Nanobody substitutions against a Campylobacter BspA family protein

The target was a BspA family leucine-rich repeat surface protein from Campylobacter sp.

Target sequence (possibly a single domain): MDTSAITDMSNLFLRAKRTNFSGIESWDTSNVITMEGMFARCTRFNIPIRCWNVNSIENMESMFNGAKIFNQSLDKWRPVNLKN

Starting nanobody, numbered sequentially along the chain: QVQLVESGGGLVQPGGSLRLSCAASGIDISNNRMGWYRQAPGKQRELVARSYFANIAYYADSVKGRFTISRDNDKSTVYLQMNSLKPEDTAVYYCNIRYYNDDTDRLEDSWGQGTQVTVSS

Co-folded model of the target and the binder:
């Protein structure tokens, strides 16, 4: 799936209860500006997204609020454009 | 009920260090945004540092390189390590959590009571 043109992923999976998010770990997120609420209340979400490029993101508000089991490493994330 | 209790404030000389703690109860702080704000007398409350989740943080320009926000999710605690303190850092420091309230279906904020930091020779 080609995600390279996407700039707005806000609330994309808000309240999703599924366990199958396979494939999203390979998304090209380099042009995304906002992920506000993207995984909010996704109580079964725990996909390794460590390698996403988050350099263009300005807004991550509530991205994982209520994502109760999410515990993946994000040590490679460099969100240098956060506006908050 | 979400409650935050700050501690670790005090009087320190310029160039000194302090470590603030904020203990949370009534909520799992994992994946909830937390932050430190400060308010000097006669000034508006201002953001100091914000922990979004994991090790992802934002710092006000005035504290970059001197202050570090961190968290211990197992102890439900967020910290602010303050190094190279200056007189202009003198303020009451407040801890904040922003969380999703299931009862109202809205993002809400809770605040601690504040802890005084005074930097003076």
């Amino acid at each position: 799936m080609d995600t390279s043109a996407i700039t707005d992923m806000s609330n994309l999976f808000l309240r999703a209860k599924r366990t199958n998010f396979s494939g999203i770990e390979s998304w090209d997120t380099s042009n995304v500006i906002t992920m506000e609420g993207m995984f909010a209340r996704c109580t079964r979400f725990n996909i390794p997204i460590r390698c996403w490029n988050v350099n263009s993101i300005e807004n991550m508000e509530s991205m994982f609020n209520g994502a109760k089991i999410f515990n993946q490493s994000l040590d490679k994330w460099r969100p240098v454009n956060l506006k908050n | 009920q979400v409650q935050l209790v700050e501690s670790g404030g005090g009087l320190v000389q310029p160039g000194g260090s302090l470590r603030l703690s904020c203990a949370a109860s009534g909520i799992d702080i994992s994946n909830n945004r937390m932050g430190w704000y400060r308010q000097a007398p006669g000034k508006q409350r201002e953001l100091v540092a914000r922990s979004y989740f994991a090790n992802i943080a934002y710092y006000a320009d005035s504290v970059k390189g001197r202050f570090t926000i961190s968290r211990d999710n197992d102890k439900s605690t967020v910290y602010l390590q303050m190094n190279s303190l200056k007189p202009e850092d003198t303020a009451v420091y407040y801890c904040n959590i922003r969380y999703y309230n299931d009862d109202t279906d809205r993002l809400e904020d809770s605040w601690g009571q504040g802890t005084q930091v005074t930097v003076s020779s």

All structures and binding effects described here were computed, and none was measured.

With I56→L, Y99→R and D102→E in the binder, the predicted complex seemed much more loosely bound than the starting one. I56 had rested on target P79, Y99 had grazed target N65, and D102 had formed a salt bridge with target R41. The candidate could not be placed reliably, and no single substitution could be blamed. The starting design remained the parent sequence.

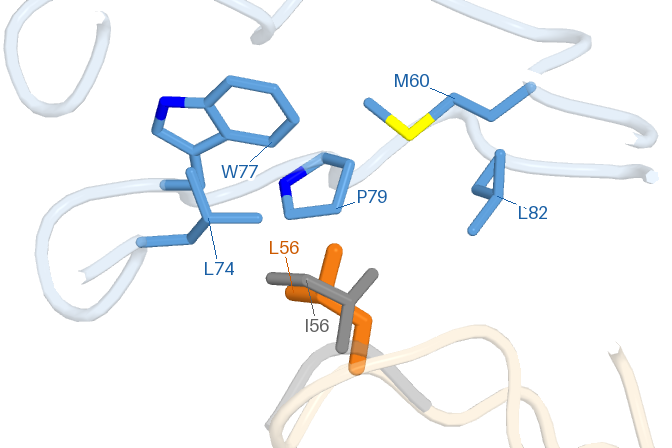
I56→L near target W77, P79 and L82, with the old side chain gray, the new one orange and target residues blue. Only one of the repeated predictions is pictured each time, with dashes for its possible hydrogen bonds; only those that persist from model to model count as bonds in the text.

I56→L alone likely made a poorer binder than the parent sequence. No dependable binding mode emerged. Leucine is as hydrophobic as isoleucine but branches farther from the backbone, so the fit against target P79 may have depended on shape.

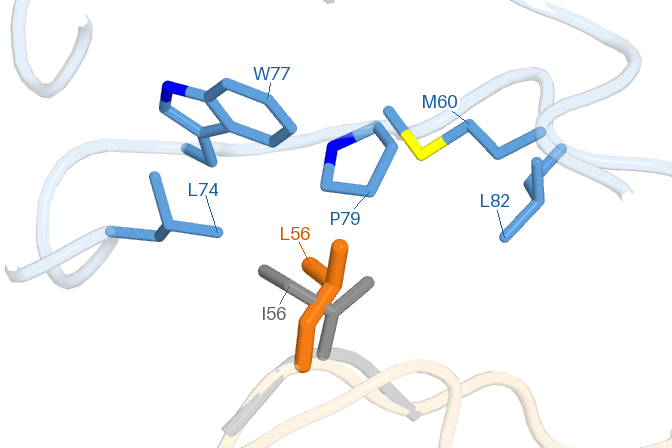
I56→L beside target M60, L74, W77, P79 and L82.

As for Y58→N, the binder was predicted to end up binding better. In CDR2, the tyrosine had lain against target N84, whereas asparagine hydrogen-bonded to the backbone of target K83. A short amide plausibly suited this stretch of loop backbone better than a bulky ring. The substitution entered the parent sequence.

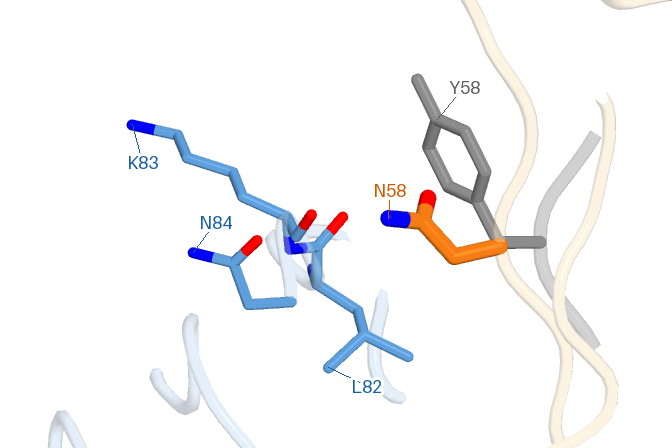
Y58→N beside target L82, K83 and N84.

After N32→K, A54→G and N55→G, the binder was expected to hold the target far more loosely than the parent sequence did. N32 in CDR1 had only brushed target N65 and G66, and the two CDR2 residues had brushed target L74. Such light contacts did not explain the loss, and the new complex was too uncertain to interpret. Adjacent glycines may have made CDR2 too flexible, but their effect was not isolated.

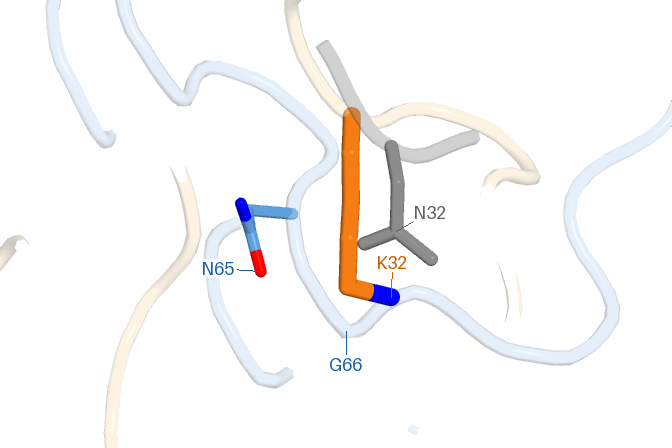
N32→K beside target N65 and G66.

For R33→E, Y100→F and E108→T, computed binding was higher. In CDR1, R33 had formed a salt bridge with target E61; glutamate still lay against E61 and hydrogen-bonded to the backbone of target S62. In CDR3, F100 kept the tyrosine's packing against target A40, R41 and N65, suggesting that the hydroxyl was dispensable. Position 108 had no lasting contact in either form. All three were carried forward, their separate contributions unknown.

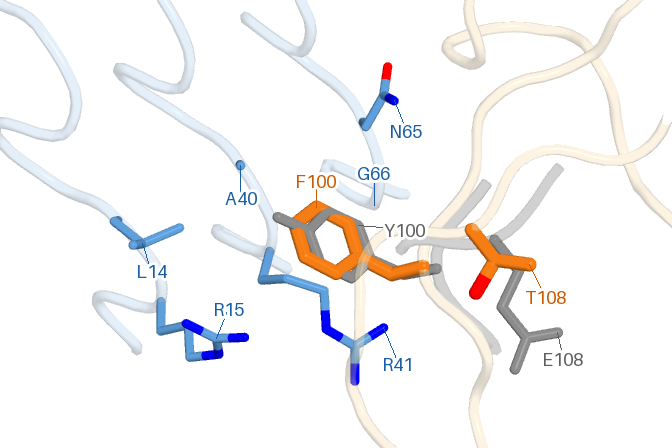
Y100→F and E108→T, with target R15, A40, R41 and N65.

Carrying E33→V, N55→Y and D102→E, the binder formed a much weaker modelled interaction than the parent sequence. Valine could not keep the hydrogen bond to target S62, and E102 merely skimmed target K68 where aspartate had paired with R41. Y55 gained packing on target L74 and D75, but binder R50 lost its salt bridge to target E61, and binder F53 left target M63 and W77. These losses apparently outweighed the added ring.

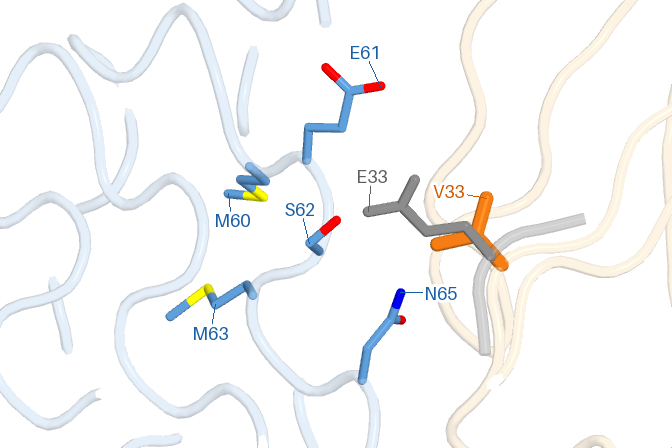
E33→V beside target E61, S62 and N65.

With R98→G, the predicted complex seemed more loosely bound. The backbone of this CDR3 residue had hydrogen-bonded to target N65, which glycine hardly reached, and binder N31 also came off target F64. Since the lost bond belonged to the backbone, a side chain here may have helped by holding the loop in shape.

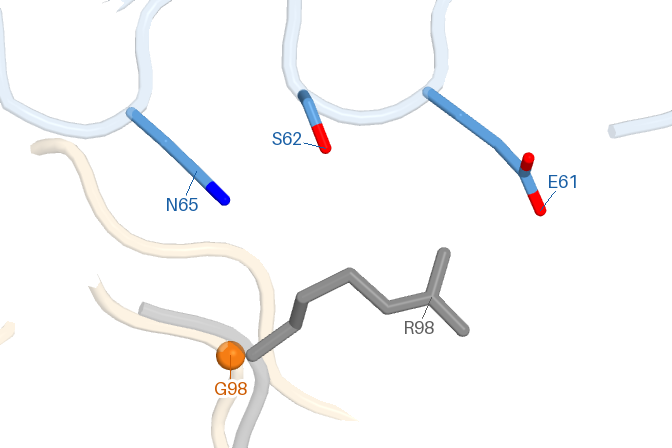
R98→G beside target E61, S62 and N65.

Y52→K with F53→W likely made a far poorer binder than the parent sequence. In CDR2, Y52 had covered target M60, E61, L82 and N84 and hydrogen-bonded to the N84 backbone, while F53 had nestled against target M63, F64, L74 and W77. No trustworthy arrangement was found for the candidate. Lysine lacks a flat packing face and tryptophan may have been too large for the hydrophobic patch, so either could have contributed.

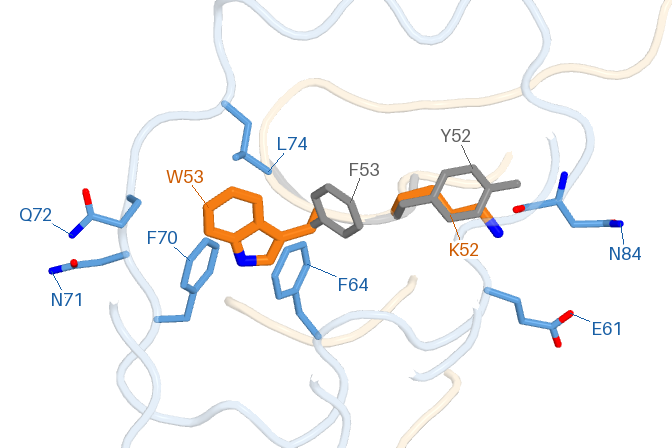
F53→W and Y52→K, with target E61, F64, F70, L74 and N84.

As for N32→S, Y52→N and R98→D, the binder ended up with much worse predicted binding. The substitutions affected the light touch of N32 on target N65 and G66, the broad packing of Y52, and the residue whose backbone bonded to target N65. The new contacts could not be established. Losing the ring or putting an acid near target E61 were both plausible costs.

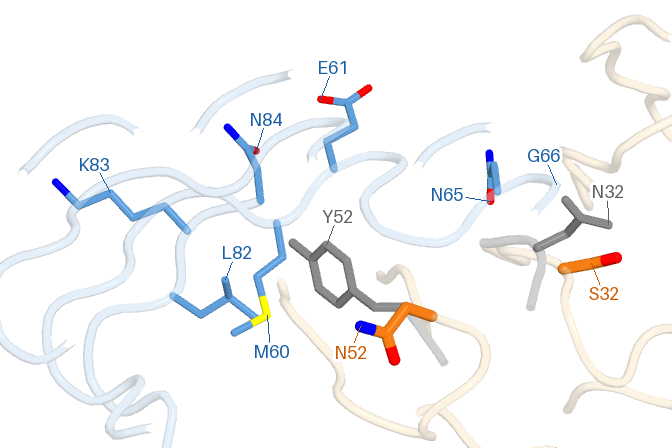
Y52→N and N32→S, with target M60, E61, N65, L82 and N84.

After N31→K, Y52→N and D102→W, the binder was predicted to hold on far more loosely than the parent sequence did. N31 in CDR1 had leaned on target F64 and hydrogen-bonded to the backbone of target A67 and F70. That compact amide was removed along with the Y52 ring and the acid paired with target R41. No convincing complex emerged, and the three effects could not be separated.

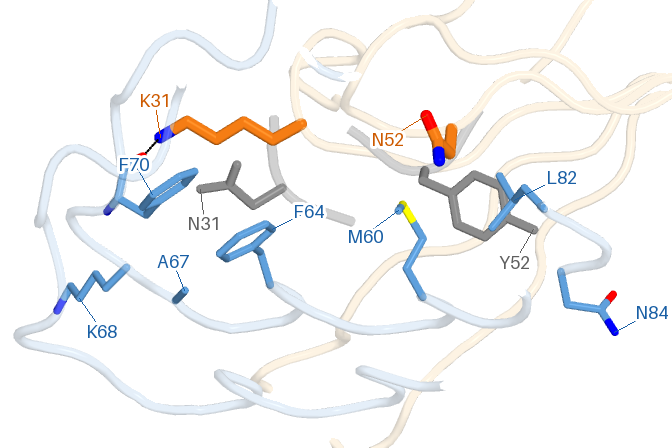
N31→K and Y52→N, with target M60, F64, A67, F70 and N84.

For A57→V, computed binding was about steady. Both side chains only grazed target L82, so the extra bulk at this CDR2 position seemed to find little to pack against. The parent sequence kept alanine.

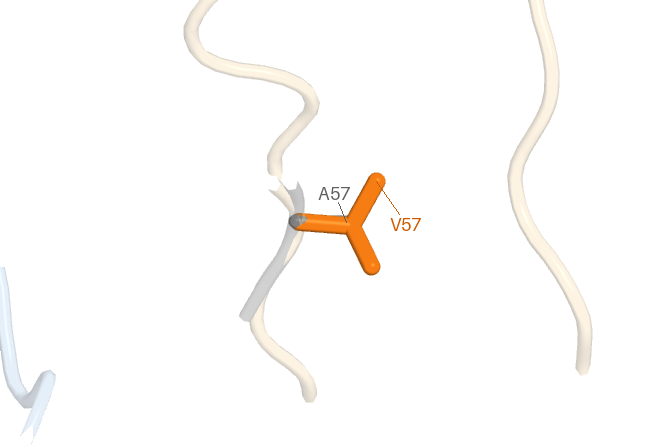
A57→V, with no target residue close enough to be drawn.

Carrying N58→V and R98→T, the binder formed a modelled interaction that roughly matched that of the parent sequence. Valine gave up hydrogen bonds to the backbone of target L82 and K83 but packed against L82 and N84. Threonine preserved the backbone bond to target N65, so that bond did not require arginine. Binder N31 lost its packing on target F64, and binder E33 and R50 lost their contacts with target E61, without an evident net cost. Neither substitution was kept.

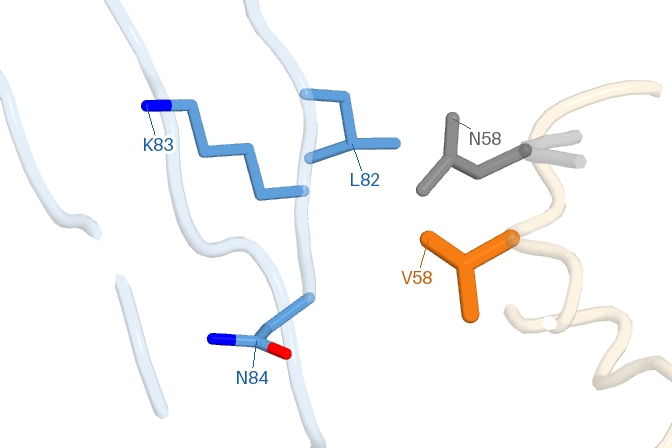
N58→V beside target L82, K83 and N84.

With N32→Y, the complex seemed more loosely bound in the prediction. The ring settled against target N65 and G66, which asparagine had scarcely touched. However, binder N31 left target F64, and binder F53 traded target M63 and W77 for F70. The ring may have gained its local contact by shifting the binder away from the hydrophobic patch.

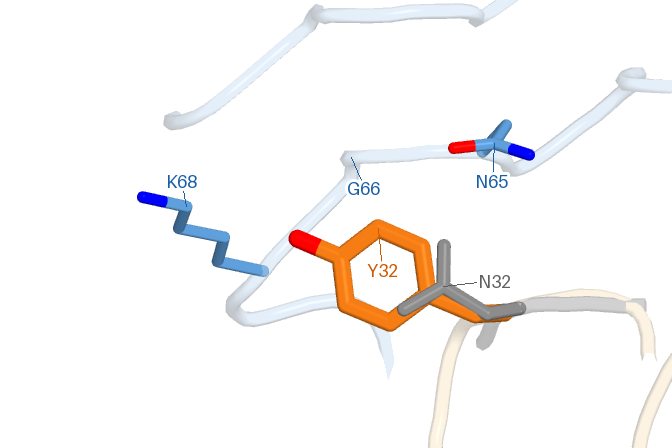
N32→Y beside target N65, G66 and K68.

N31→Y with F100→L likely gave a far poorer binder than the parent sequence. Y31 exchanged the asparagine's contacts for packing on target A67 and K68 and bonds to the backbone of G66 and K68. L100 kept target A40 and R41 but lost N65. Binder F53 again moved from target M63 and W77 to F70, and binder D105 lost a backbone hydrogen bond to target R15. This suggested a broader displacement, to which either substitution could have contributed.

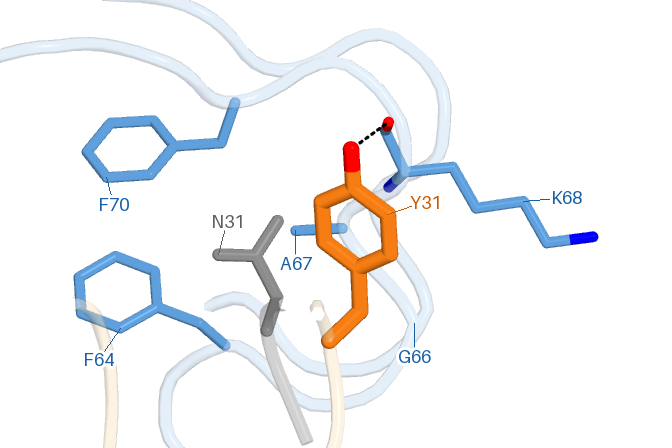
N31→Y beside target F64, G66, A67, K68 and F70.

As for Y52→E, the binder was predicted to bind much worse. Glutamate made only glancing contact with target M60, E61 and L82 and lost the hydrogen bond to N84. Binder E33 gained contacts with target S62 and N65, but the salt bridge from binder R50 to target E61 disappeared. An acid probably fitted poorly beside two hydrophobic residues and another acid, where the ring had packed well.

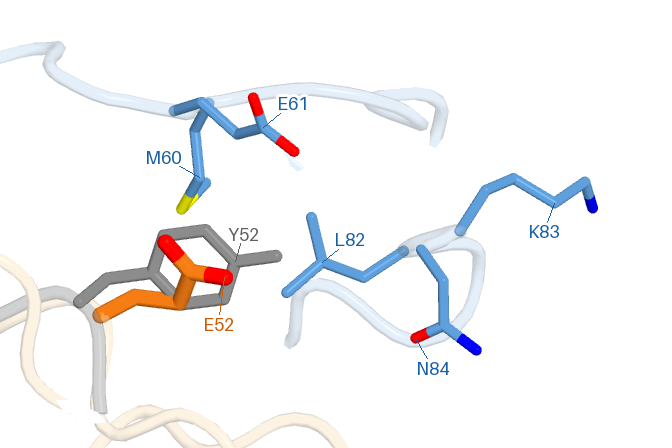
Y52→E beside target M60, E61, L82 and N84.

After S30→R and N32→K in CDR1, the binder was expected to hold the target far more tightly than the parent sequence did. K32 packed against target N65, where asparagine had made only faint contact. Binder N31 and E33 both gained hydrogen bonds to N65, although E33 no longer lay on target E61. A slender, flexible lysine may have fitted where tyrosine could not without disturbing its neighbours. Position 30 made no persistent contact before or after, but a contribution from it could not be excluded. Both substitutions entered the parent sequence.

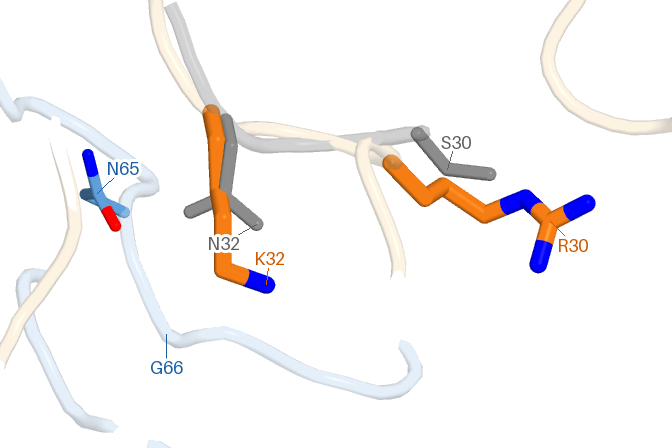
N32→K and S30→R, with target N65 and G66.

For Y52→W, I56→K and Y99→F, computed binding was much lower. W52 still covered target M60 and L82 but lost the packing and hydrogen bond at N84. K56 stayed on target P79, and F99, like the tyrosine, only brushed target N65. Binder R98 gained packing on target E61, while binder N58 lost its hold on target L82 and K83. The CDR2 substitutions may have loosened the grip on this end of the target, though neither was tested alone.

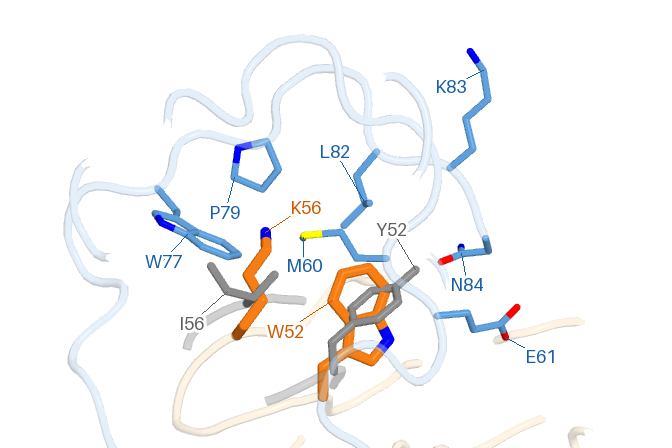
Y52→W and I56→K, with target M60, P79, L82, K83 and N84.

The best design overall carried S30→R, N32→K, R33→E, Y58→N, Y100→F and E108→T. It was predicted to bind far better than the starting nanobody, and its interface was modelled with confidence.

Final sequence: QVQLVESGGGLVQPGGSLRLSCAASGIDIRNKEMGWYRQAPGKQRELVARSYFANIANYADSVKGRFTISRDNDKSTVYLQMNSLKPEDTAVYYCNIRYFNDDTDRLTDSWGQGTQVTVSS

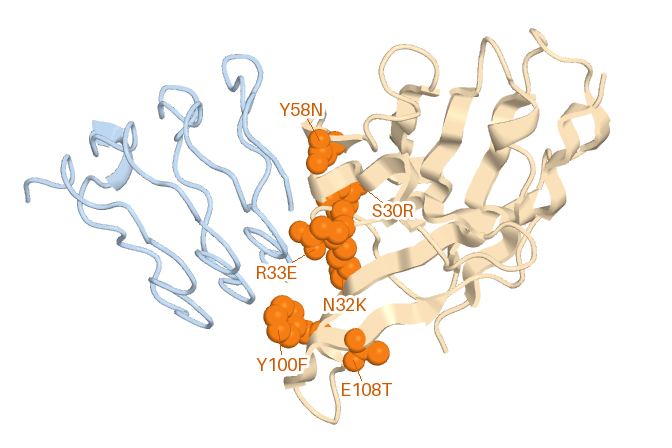
The final complex, with the target pale blue, the binder pale orange and side chains that differ from the start as orange spheres.

The predictions favored a binder whose CDR2 covered the target's hydrophobic loop residues: F53 against target M60, M63, F64, L74 and W77, tyrosine at 52 spanning target M60, L82 and N84, and isoleucine at 56 on target P79. At binder position 58, a small amide bonding to the target backbone did better than tyrosine, and valine was tolerated in one combination.

Around that patch, they favored a polar network centred on target N65, built from binder N31, K32, E33 and the backbone of R98, with N31 also bonding to the backbone of target A67 and F70. The final model paired binder R50 and R98 with target E61 and binder D105 with target R15 and R41, and laid the ring of binder F100 across target A40, R41 and N65.

The predictions argued against leucine at binder position 56, glycine at 98, glutamate at 52 and tyrosine at 32. Every candidate that replaced Y52 fared much worse, although most carried other substitutions too. Added bulk was best avoided wherever it came with F53 losing target M63 and W77, even when the larger side chain made new contacts of its own.